The target is a DUF4398 domain-containing protein from Acinetobacter dispersus, or possibly one domain of it: MEFQVKKAVILTLIFFLIGCHNSELKRLNNDLKNLEQKEQELAKEAEKAVENCDNAVQKFKDEEKQNKDNAQEFAKAAAEICQSSVDYKEKQLEVAEKILLVQVEIIAEESKGK

The starting binder is a 115-residue nanobody: QVQLQESGGGLVQAGGSLRLSCAASGSISSRSFTTWYRQAPGKQREWVATMFSNGQGLYASSVEGRFTLSRDNAKNTVYLQMNSLKPEDTAVYYCNLSYRGEEYWGQGTQVTVSS

Computed backbone of the complex, before any changes:
Amino acid sequence: MEFQVKKAVILTLIFFLIGCHNSELKRLNNDLKNLEQKEQELAKEAEKAVENCDNAVQKFKDEEKQNKDNAQEFAKAAAEICQSSVDYKEKQLEVAEKILLVQVEIIAEESKGK
Amino acid sequence: QVQLQESGGGLVQAGGSLRLSCAASGSISSRSFTTWYRQAPGKQREWVATMFSNGQGLYASSVEGRFTLSRDNAKNTVYLQMNSLKPEDTAVYYCNLSYRGEEYWGQGTQVTVSS
């Protein structure tokens, strides 16, 4: 009786820990998937922002050669457009850091099951 | 409320150097960027250089290679190092700080380059 009760208690604790472990891994993997999707969306926006910045700088330089009086409006536009590309790069770094942290948590959670 | 204070202007001979400062006070976003403009008497204001929030600079062709932007984040100050100055660099220099469409201006500092 006492020997079978101790076995049942140990098995119950093992199943509970496995269930909590599997649920946590599922949550972490879902978080990673969502962050990776956000990273892909940001990469598209960042690439477009870099292209827009390059085009704005080229347009400013072309106007500067041909008509300096009009170049000031293009300089202001280029500054604002290029600052936007800097902002997207910073957002990419923030998401990349979050992805790394979640990956570390997944590794740690997997080692509990081994 | 952001306030800007330019300094470092003065009289210098052609070929000389000056360093302008744009010191910002108040609550300043790390995403803001700083632009230098200049205005000579009887002329329209001219864009000179922009320092983006990541510290990279973009320069007007008339000053590229002679002027250099730098920054001291501890002092919330952007510098414009002006080397190989020419009489045509004579102007009042203004700094502008921009964040999300809001702009702040300093009062300007006079730079005079004699031949």

The site is a helical surface of the target. A largely nonpolar patch (V57, F60, A75, A78, A79, C82) is accompanied by polar and charged residues, among them K76, E80, Q83, D87 and E90. At the start, the nanobody's W47, T50, F52 and L58 cover the patch, its F33 and S53 meet target Q83, and its R31 and E103 form salt bridges. Numbering runs sequentially along each chain and follows no antibody scheme.

All structures and changes in binding here are computed predictions, not measurements. Each trial makes one or more substitutions in the best design so far, the incumbent, and is judged against it.

Trial 1 makes N54Y in CDR2, which is predicted to render the binder less potent at binding the target. The original asparagine rests against target V86, while the tyrosine variant cannot be placed reliably on the target. A large ring may be hard to fit so close to the helix.

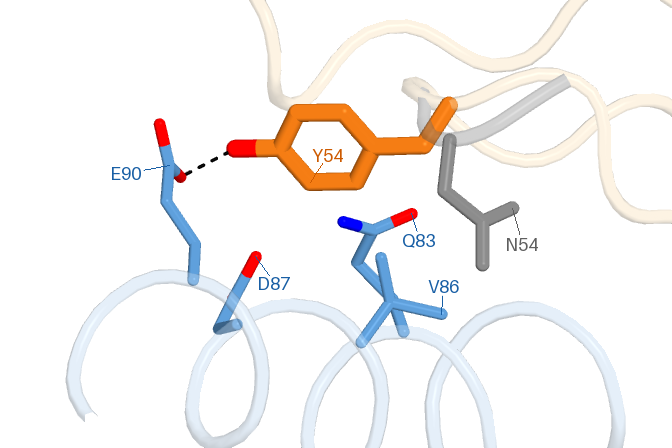
N54Y beside target Q83, V86, D87 and E90, with the old side chain in gray, the new one in orange and target residues in blue. These views use one predicted model apiece and draw its polar contacts as dashes; the discussion ignores those that don't recur across predictions.

Carrying S53N in trial 2, the binder is expected to be far weaker than the incumbent. This CDR2 serine makes hydrogen bonds with target Q83, including through backbone. The variant has no dependable pose, and a plausible reason is that the longer asparagine cannot keep that close-range geometry.

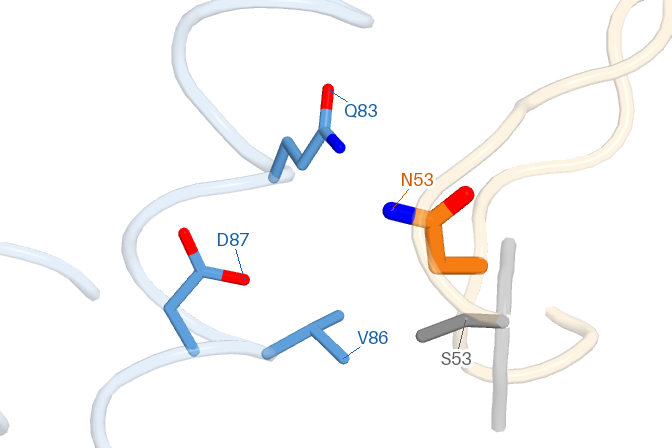
S53N with target Q83, V86 and D87.

Under S53G, in trial 3, predicted binding is worse. Glycine removes the hydroxyl available to target Q83 and loosens the backbone, and the binder's placement is again uncertain. Since both a larger and a smaller residue lose, serine seems well matched to the starting pose.

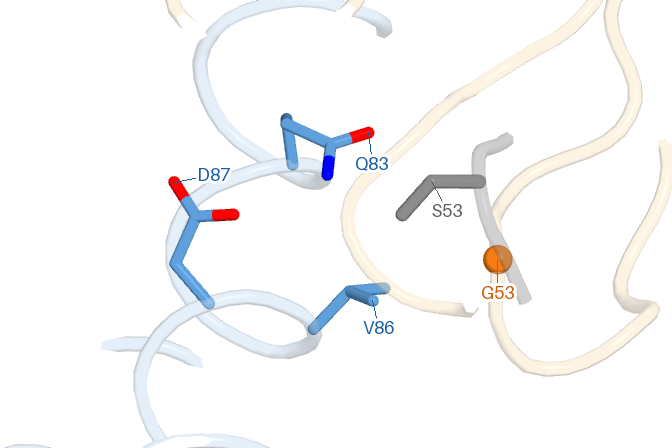
S53G with target Q83, V86 and D87.

In trial 4, F52Y leaves the binder neither more nor less potent in the prediction. Either ring at this CDR2 position lies against target A79, C82 and Q83. The added hydroxyl appears to gain nothing, and the incumbent keeps its phenylalanine.

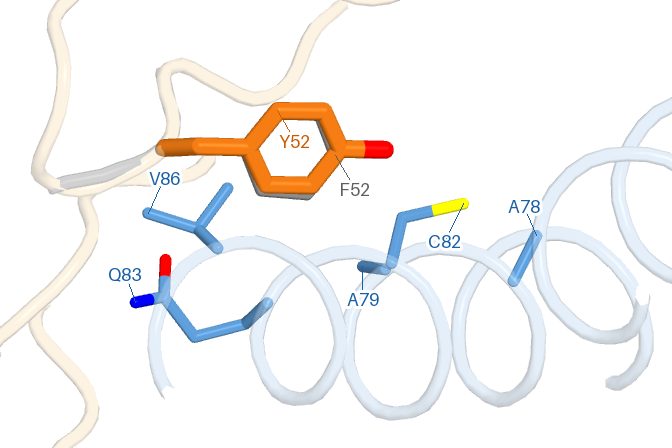
F52Y with target A78, A79, C82, Q83 and V86.

With N54R, trial 5 gives a binder predicted to be weaker than the incumbent. A long, charged side chain replaces the compact amide next to target V86, and no trustworthy complex emerges. Tyrosine and arginine are both much larger than asparagine, so limited room could explain both results.

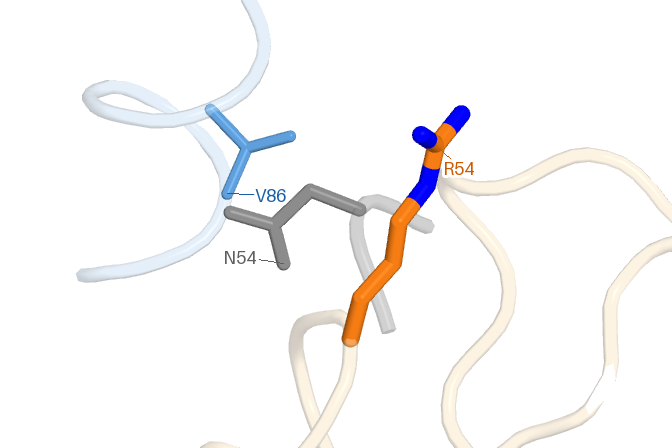
N54R next to target V86.

Under trial 6's combination of F52V, L58N and Y59K, all in CDR2, computed binding is far worse. In the incumbent, F52 covers target A79, C82 and Q83, L58 meets target V57, and Y59 only grazes target F60. The variant has no well-defined pose. Shrinking one hydrophobic side chain and making another polar probably uncovers the nonpolar patch, though no single substitution can be blamed.

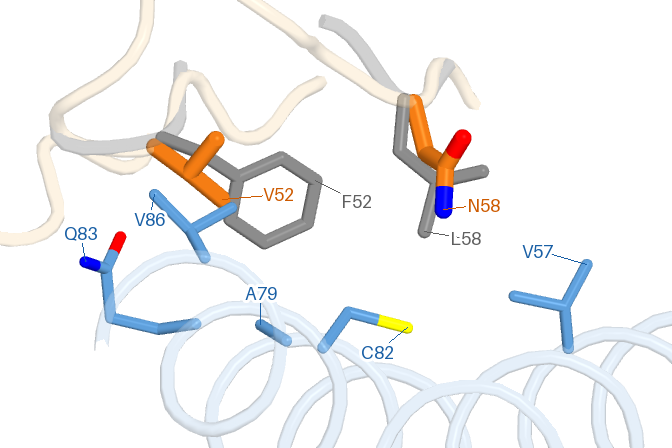
F52V and L58N, laid onto the earlier design's pose, with target V57, A79, C82, Q83 and V86.

Trial 7 makes F33N in CDR1, which is predicted to render the binder much less potent. The phenylalanine lies across target E80 and Q83, whereas the asparagine variant cannot be positioned with confidence. Even polar side chains have carbon stems that a ring can lean on, and a small amide probably offers them too little surface.

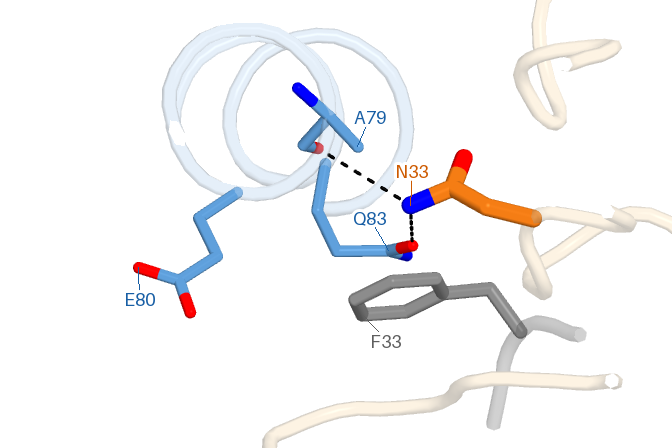
F33N with target A79, E80 and Q83.

Carrying F33Y in trial 8, the binder is expected to be stronger than the incumbent. Tyrosine keeps a ring against target E80, trades contact with Q83 for A79, and adds a hydrogen bond to E80. A ring with a donor at its tip seems to suit this boundary between nonpolar and acidic surface.

The pose also shifts. Binder R31 now leans on target Q83, and binder W47 on target A71 and Q72. Target Q83 loses its packing with binder F52 and its backbone hydrogen bond with binder S53, while binder N54 eases away from target V86. The gain may therefore reflect the whole rearrangement. F33Y is carried forward.

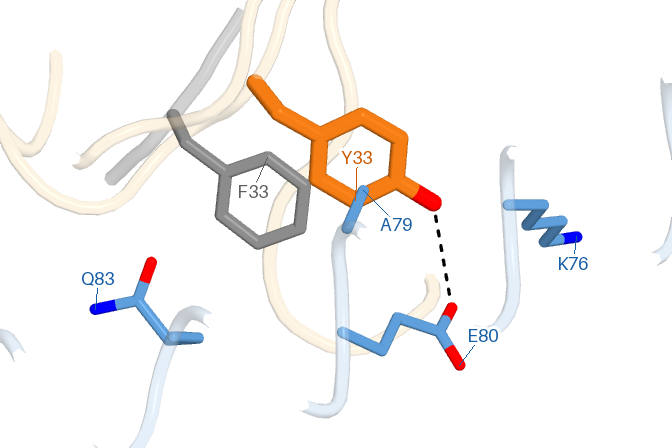
F33Y with target K76, A79, E80 and Q83.

Under N54Y, Y59N and E103Y, in trial 9, modelled binding is far worse. Binder N54 and Y59 only brush the target in the incumbent, but E103 in CDR3 forms a salt bridge with target K76. The variant yields no reliable pose. Losing that charge pair is a plausible cause, although N54Y was already unfavorable alone in the starting design and the effects cannot be separated.

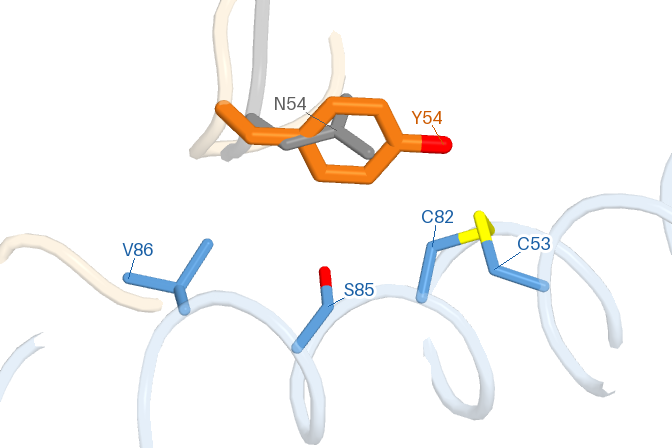
N54Y, laid onto the earlier design's pose, with target C53, C82, S85 and V86.

In trial 10, F52M renders the binder more potent in the prediction. Since the shift in pose, the phenylalanine has sat against target V57, A78, A79 and C82, and methionine touches the same residues. Its flexible chain may follow this nonpolar surface better than a rigid ring. Elsewhere, binder R31 and S61 settle against target D87 and E64 respectively, and binder Y37 loses its packing with target Q72. F52M joins the incumbent.

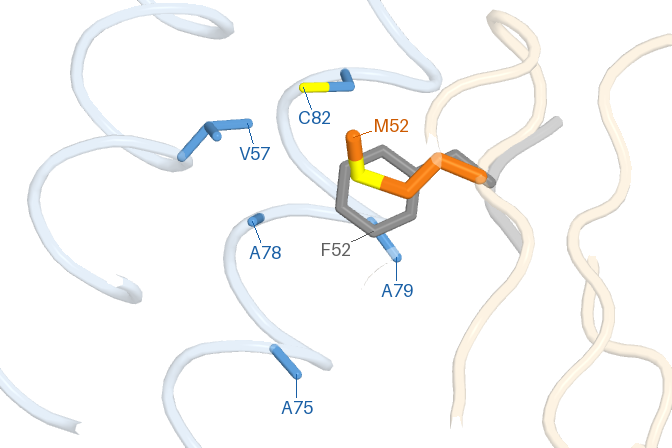
F52M with target V57, A75, A78, A79 and C82.

With T50P in trial 11, the binder is predicted to be far weaker than the incumbent. This CDR2 threonine now makes only glancing contact with target A79, which hardly explains so large a drop or the variant's uncertain placement. Proline lacks a backbone NH and restricts the chain, so it may distort the strand leading to binder M52.

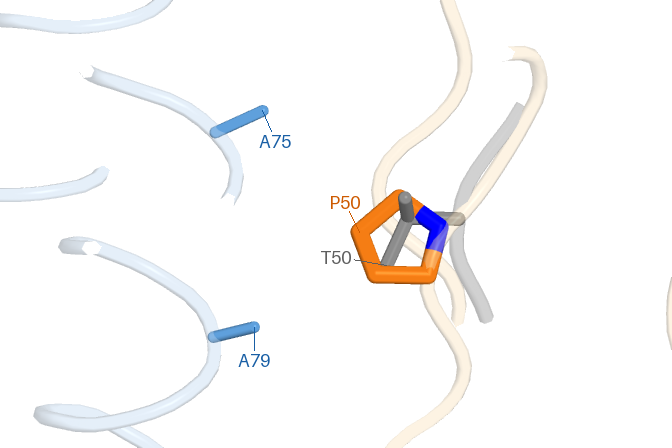
T50P with target A75 and A79.

Under M52Y, L58I and Y59Q, in trial 12, computed binding is worse. Tyrosine at 52 keeps target A79 and C82 but gives up V57 and A78. Binder position 58 moves from target F60 and A75 to V57, and position 59 stays marginal. Binder W47, T50 and S53 regain some starting contacts, while Y33, W47 and S61 each lose some packing. Thinner coverage of the nonpolar patch is a reasonable explanation for the combined result.

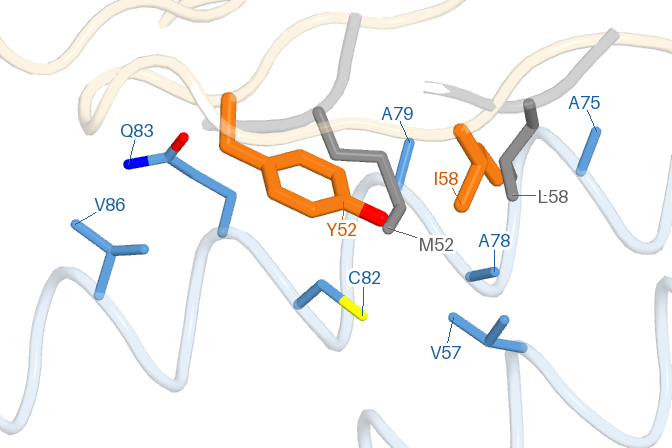
M52Y and L58I with target V57, A75, A78, A79, C82, Q83 and V86.

Trial 13 combines R31H in CDR1 with S98N and R100G in CDR3, and together they are predicted to render the binder more potent. Binder R31 had salt bridges with target D87 and E90, packing with V86 and D87, and a backbone hydrogen bond with Q83. The shorter histidine lies against target Q83 and D87 and hydrogen-bonds to both.

In CDR3, S98 had skimmed target Q83 and R100 had a backbone hydrogen bond with it, while neither replacement holds a lasting contact. A compact polar ring may fit here well enough to outweigh the lost salt bridges, but the CDR3 changes could matter too. All three are carried forward.

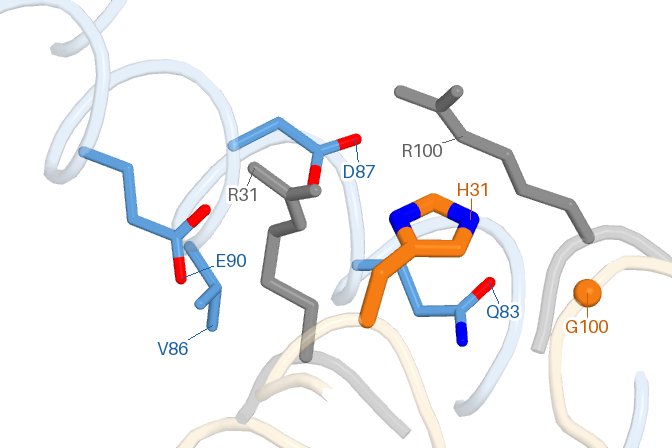
R31H and R100G with target Q83, V86, D87 and E90.

Carrying Q56Y in trial 14, the binder is expected to be weaker than the incumbent. The CDR2 glutamine lightly touches target C53 and V57, and tyrosine finds no consistent partner. The hydrogen bond between binder H31 and target Q83 also disappears, suggesting that a change at the rim can unsettle contacts elsewhere.

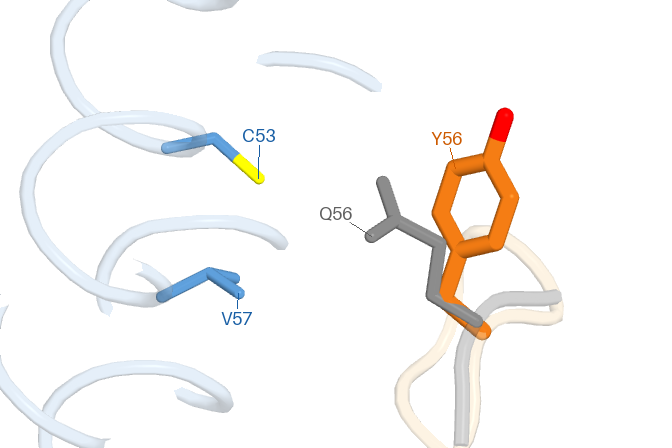
Q56Y with target C53 and V57.

Under M52Y alone, in trial 15, predicted binding is far worse. Tyrosine again holds target A79 and C82 without reaching V57 or A78. Binder H31 loses its packing and hydrogen bond with target Q83, and binder Y33 its hydrogen bond with target E80. New hydrogen bonds from binder R45 to target Q72 and from binder S53 to target Q83 do not compensate. Tyrosine matched phenylalanine in the starting pose, but it seems to fit poorly in the arrangement that has formed around methionine.

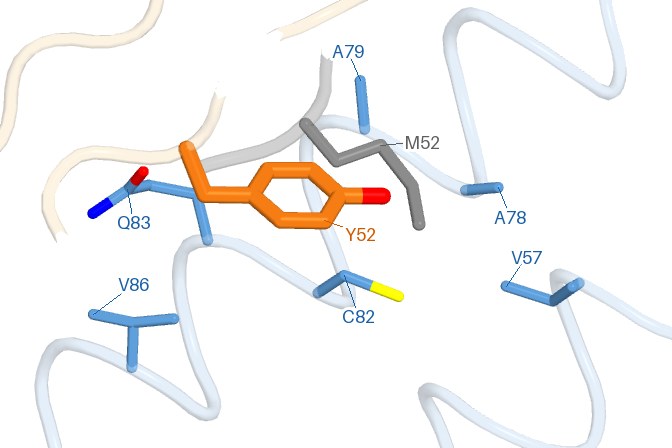
M52Y with target V57, A78, A79, C82, Q83 and V86.

In trial 16, Y59R leaves the binder's predicted potency about the same. Both side chains sit at the fringe of target F60 and E64, which may be why adding a charge matters so little. Binder S61 loses a hydrogen bond to target K68 at no evident cost, and the incumbent stays.

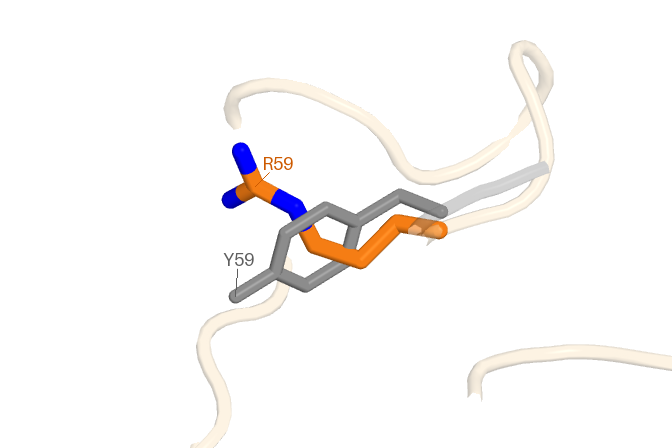
Y59R, with no target residue close enough to be drawn.

With H31R, M52Y and N54G in trial 17, the binder is modelled as far weaker than the incumbent. Arginine at 31 restores a salt bridge with target D87 but lacks histidine's hold on Q83. Tyrosine at 52 once more misses target V57 and A78, and glycine at 54 drops contacts that were already faint. Binder Y33 also comes off target Q83, while binder Y37 regains target Q72. M52Y alone caused a large predicted loss in this same incumbent, so it could be enough to explain this one.

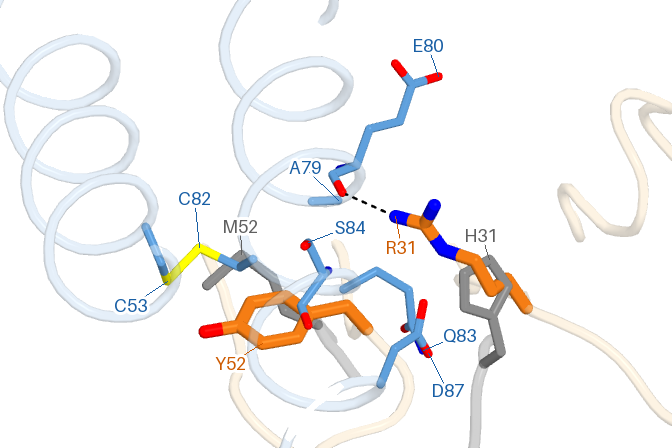
M52Y and H31R with target C53, A79, E80, C82, Q83, S84 and D87.

The best design overall comes from trial 13. It carries R31H, F33Y, F52M, S98N and R100G, has a confidently modelled interface, and is predicted to bind far better than the starting nanobody.

Its sequence is: QVQLQESGGGLVQAGGSLRLSCAASGSISSHSYTTWYRQAPGKQREWVATMMSNGQGLYASSVEGRFTLSRDNAKNTVYLQMNSLKPEDTAVYYCNLNYGGEEYWGQGTQVTVSS

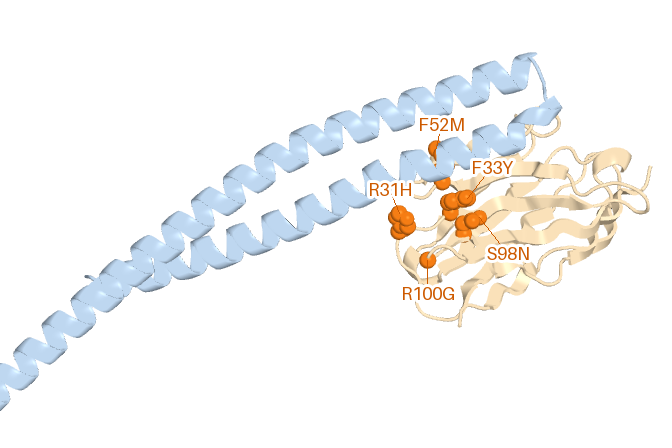
The whole final complex, with the target in pale blue, the binder in pale orange and side chains that differ from the start as orange spheres.

Against this target, the predictions favor close hydrophobic coverage of the nonpolar patch. A flexible methionine at binder position 52 spans target V57, A78, A79 and C82, and leucine at 58 covers target V57, F60 and A75. The framework's W47, never varied here, extends that coverage over target F60, A71, Q72 and A75.

Along the polar side, they favor rings that can both pack and hydrogen-bond. Tyrosine at binder position 33 does this with target E80. Histidine at 31 does it with target Q83 and D87, although its gain was seen only alongside S98N and R100G. Around these, the best design pairs binder E103 with target K76, binder S30 with target E90, and binder S61 with target E64 and K68.

The predictions argue against a small amide at binder position 33, proline at 50, tyrosine in place of M52 or Q56, and, at least in the starting pose, bulky residues at 54 or replacing S53. Position 59 tolerates arginine without benefit. Extra hydrogen bonds or salt bridges do not by themselves raise predicted binding, and the favored design makes its polar contacts while keeping the nonpolar patch covered.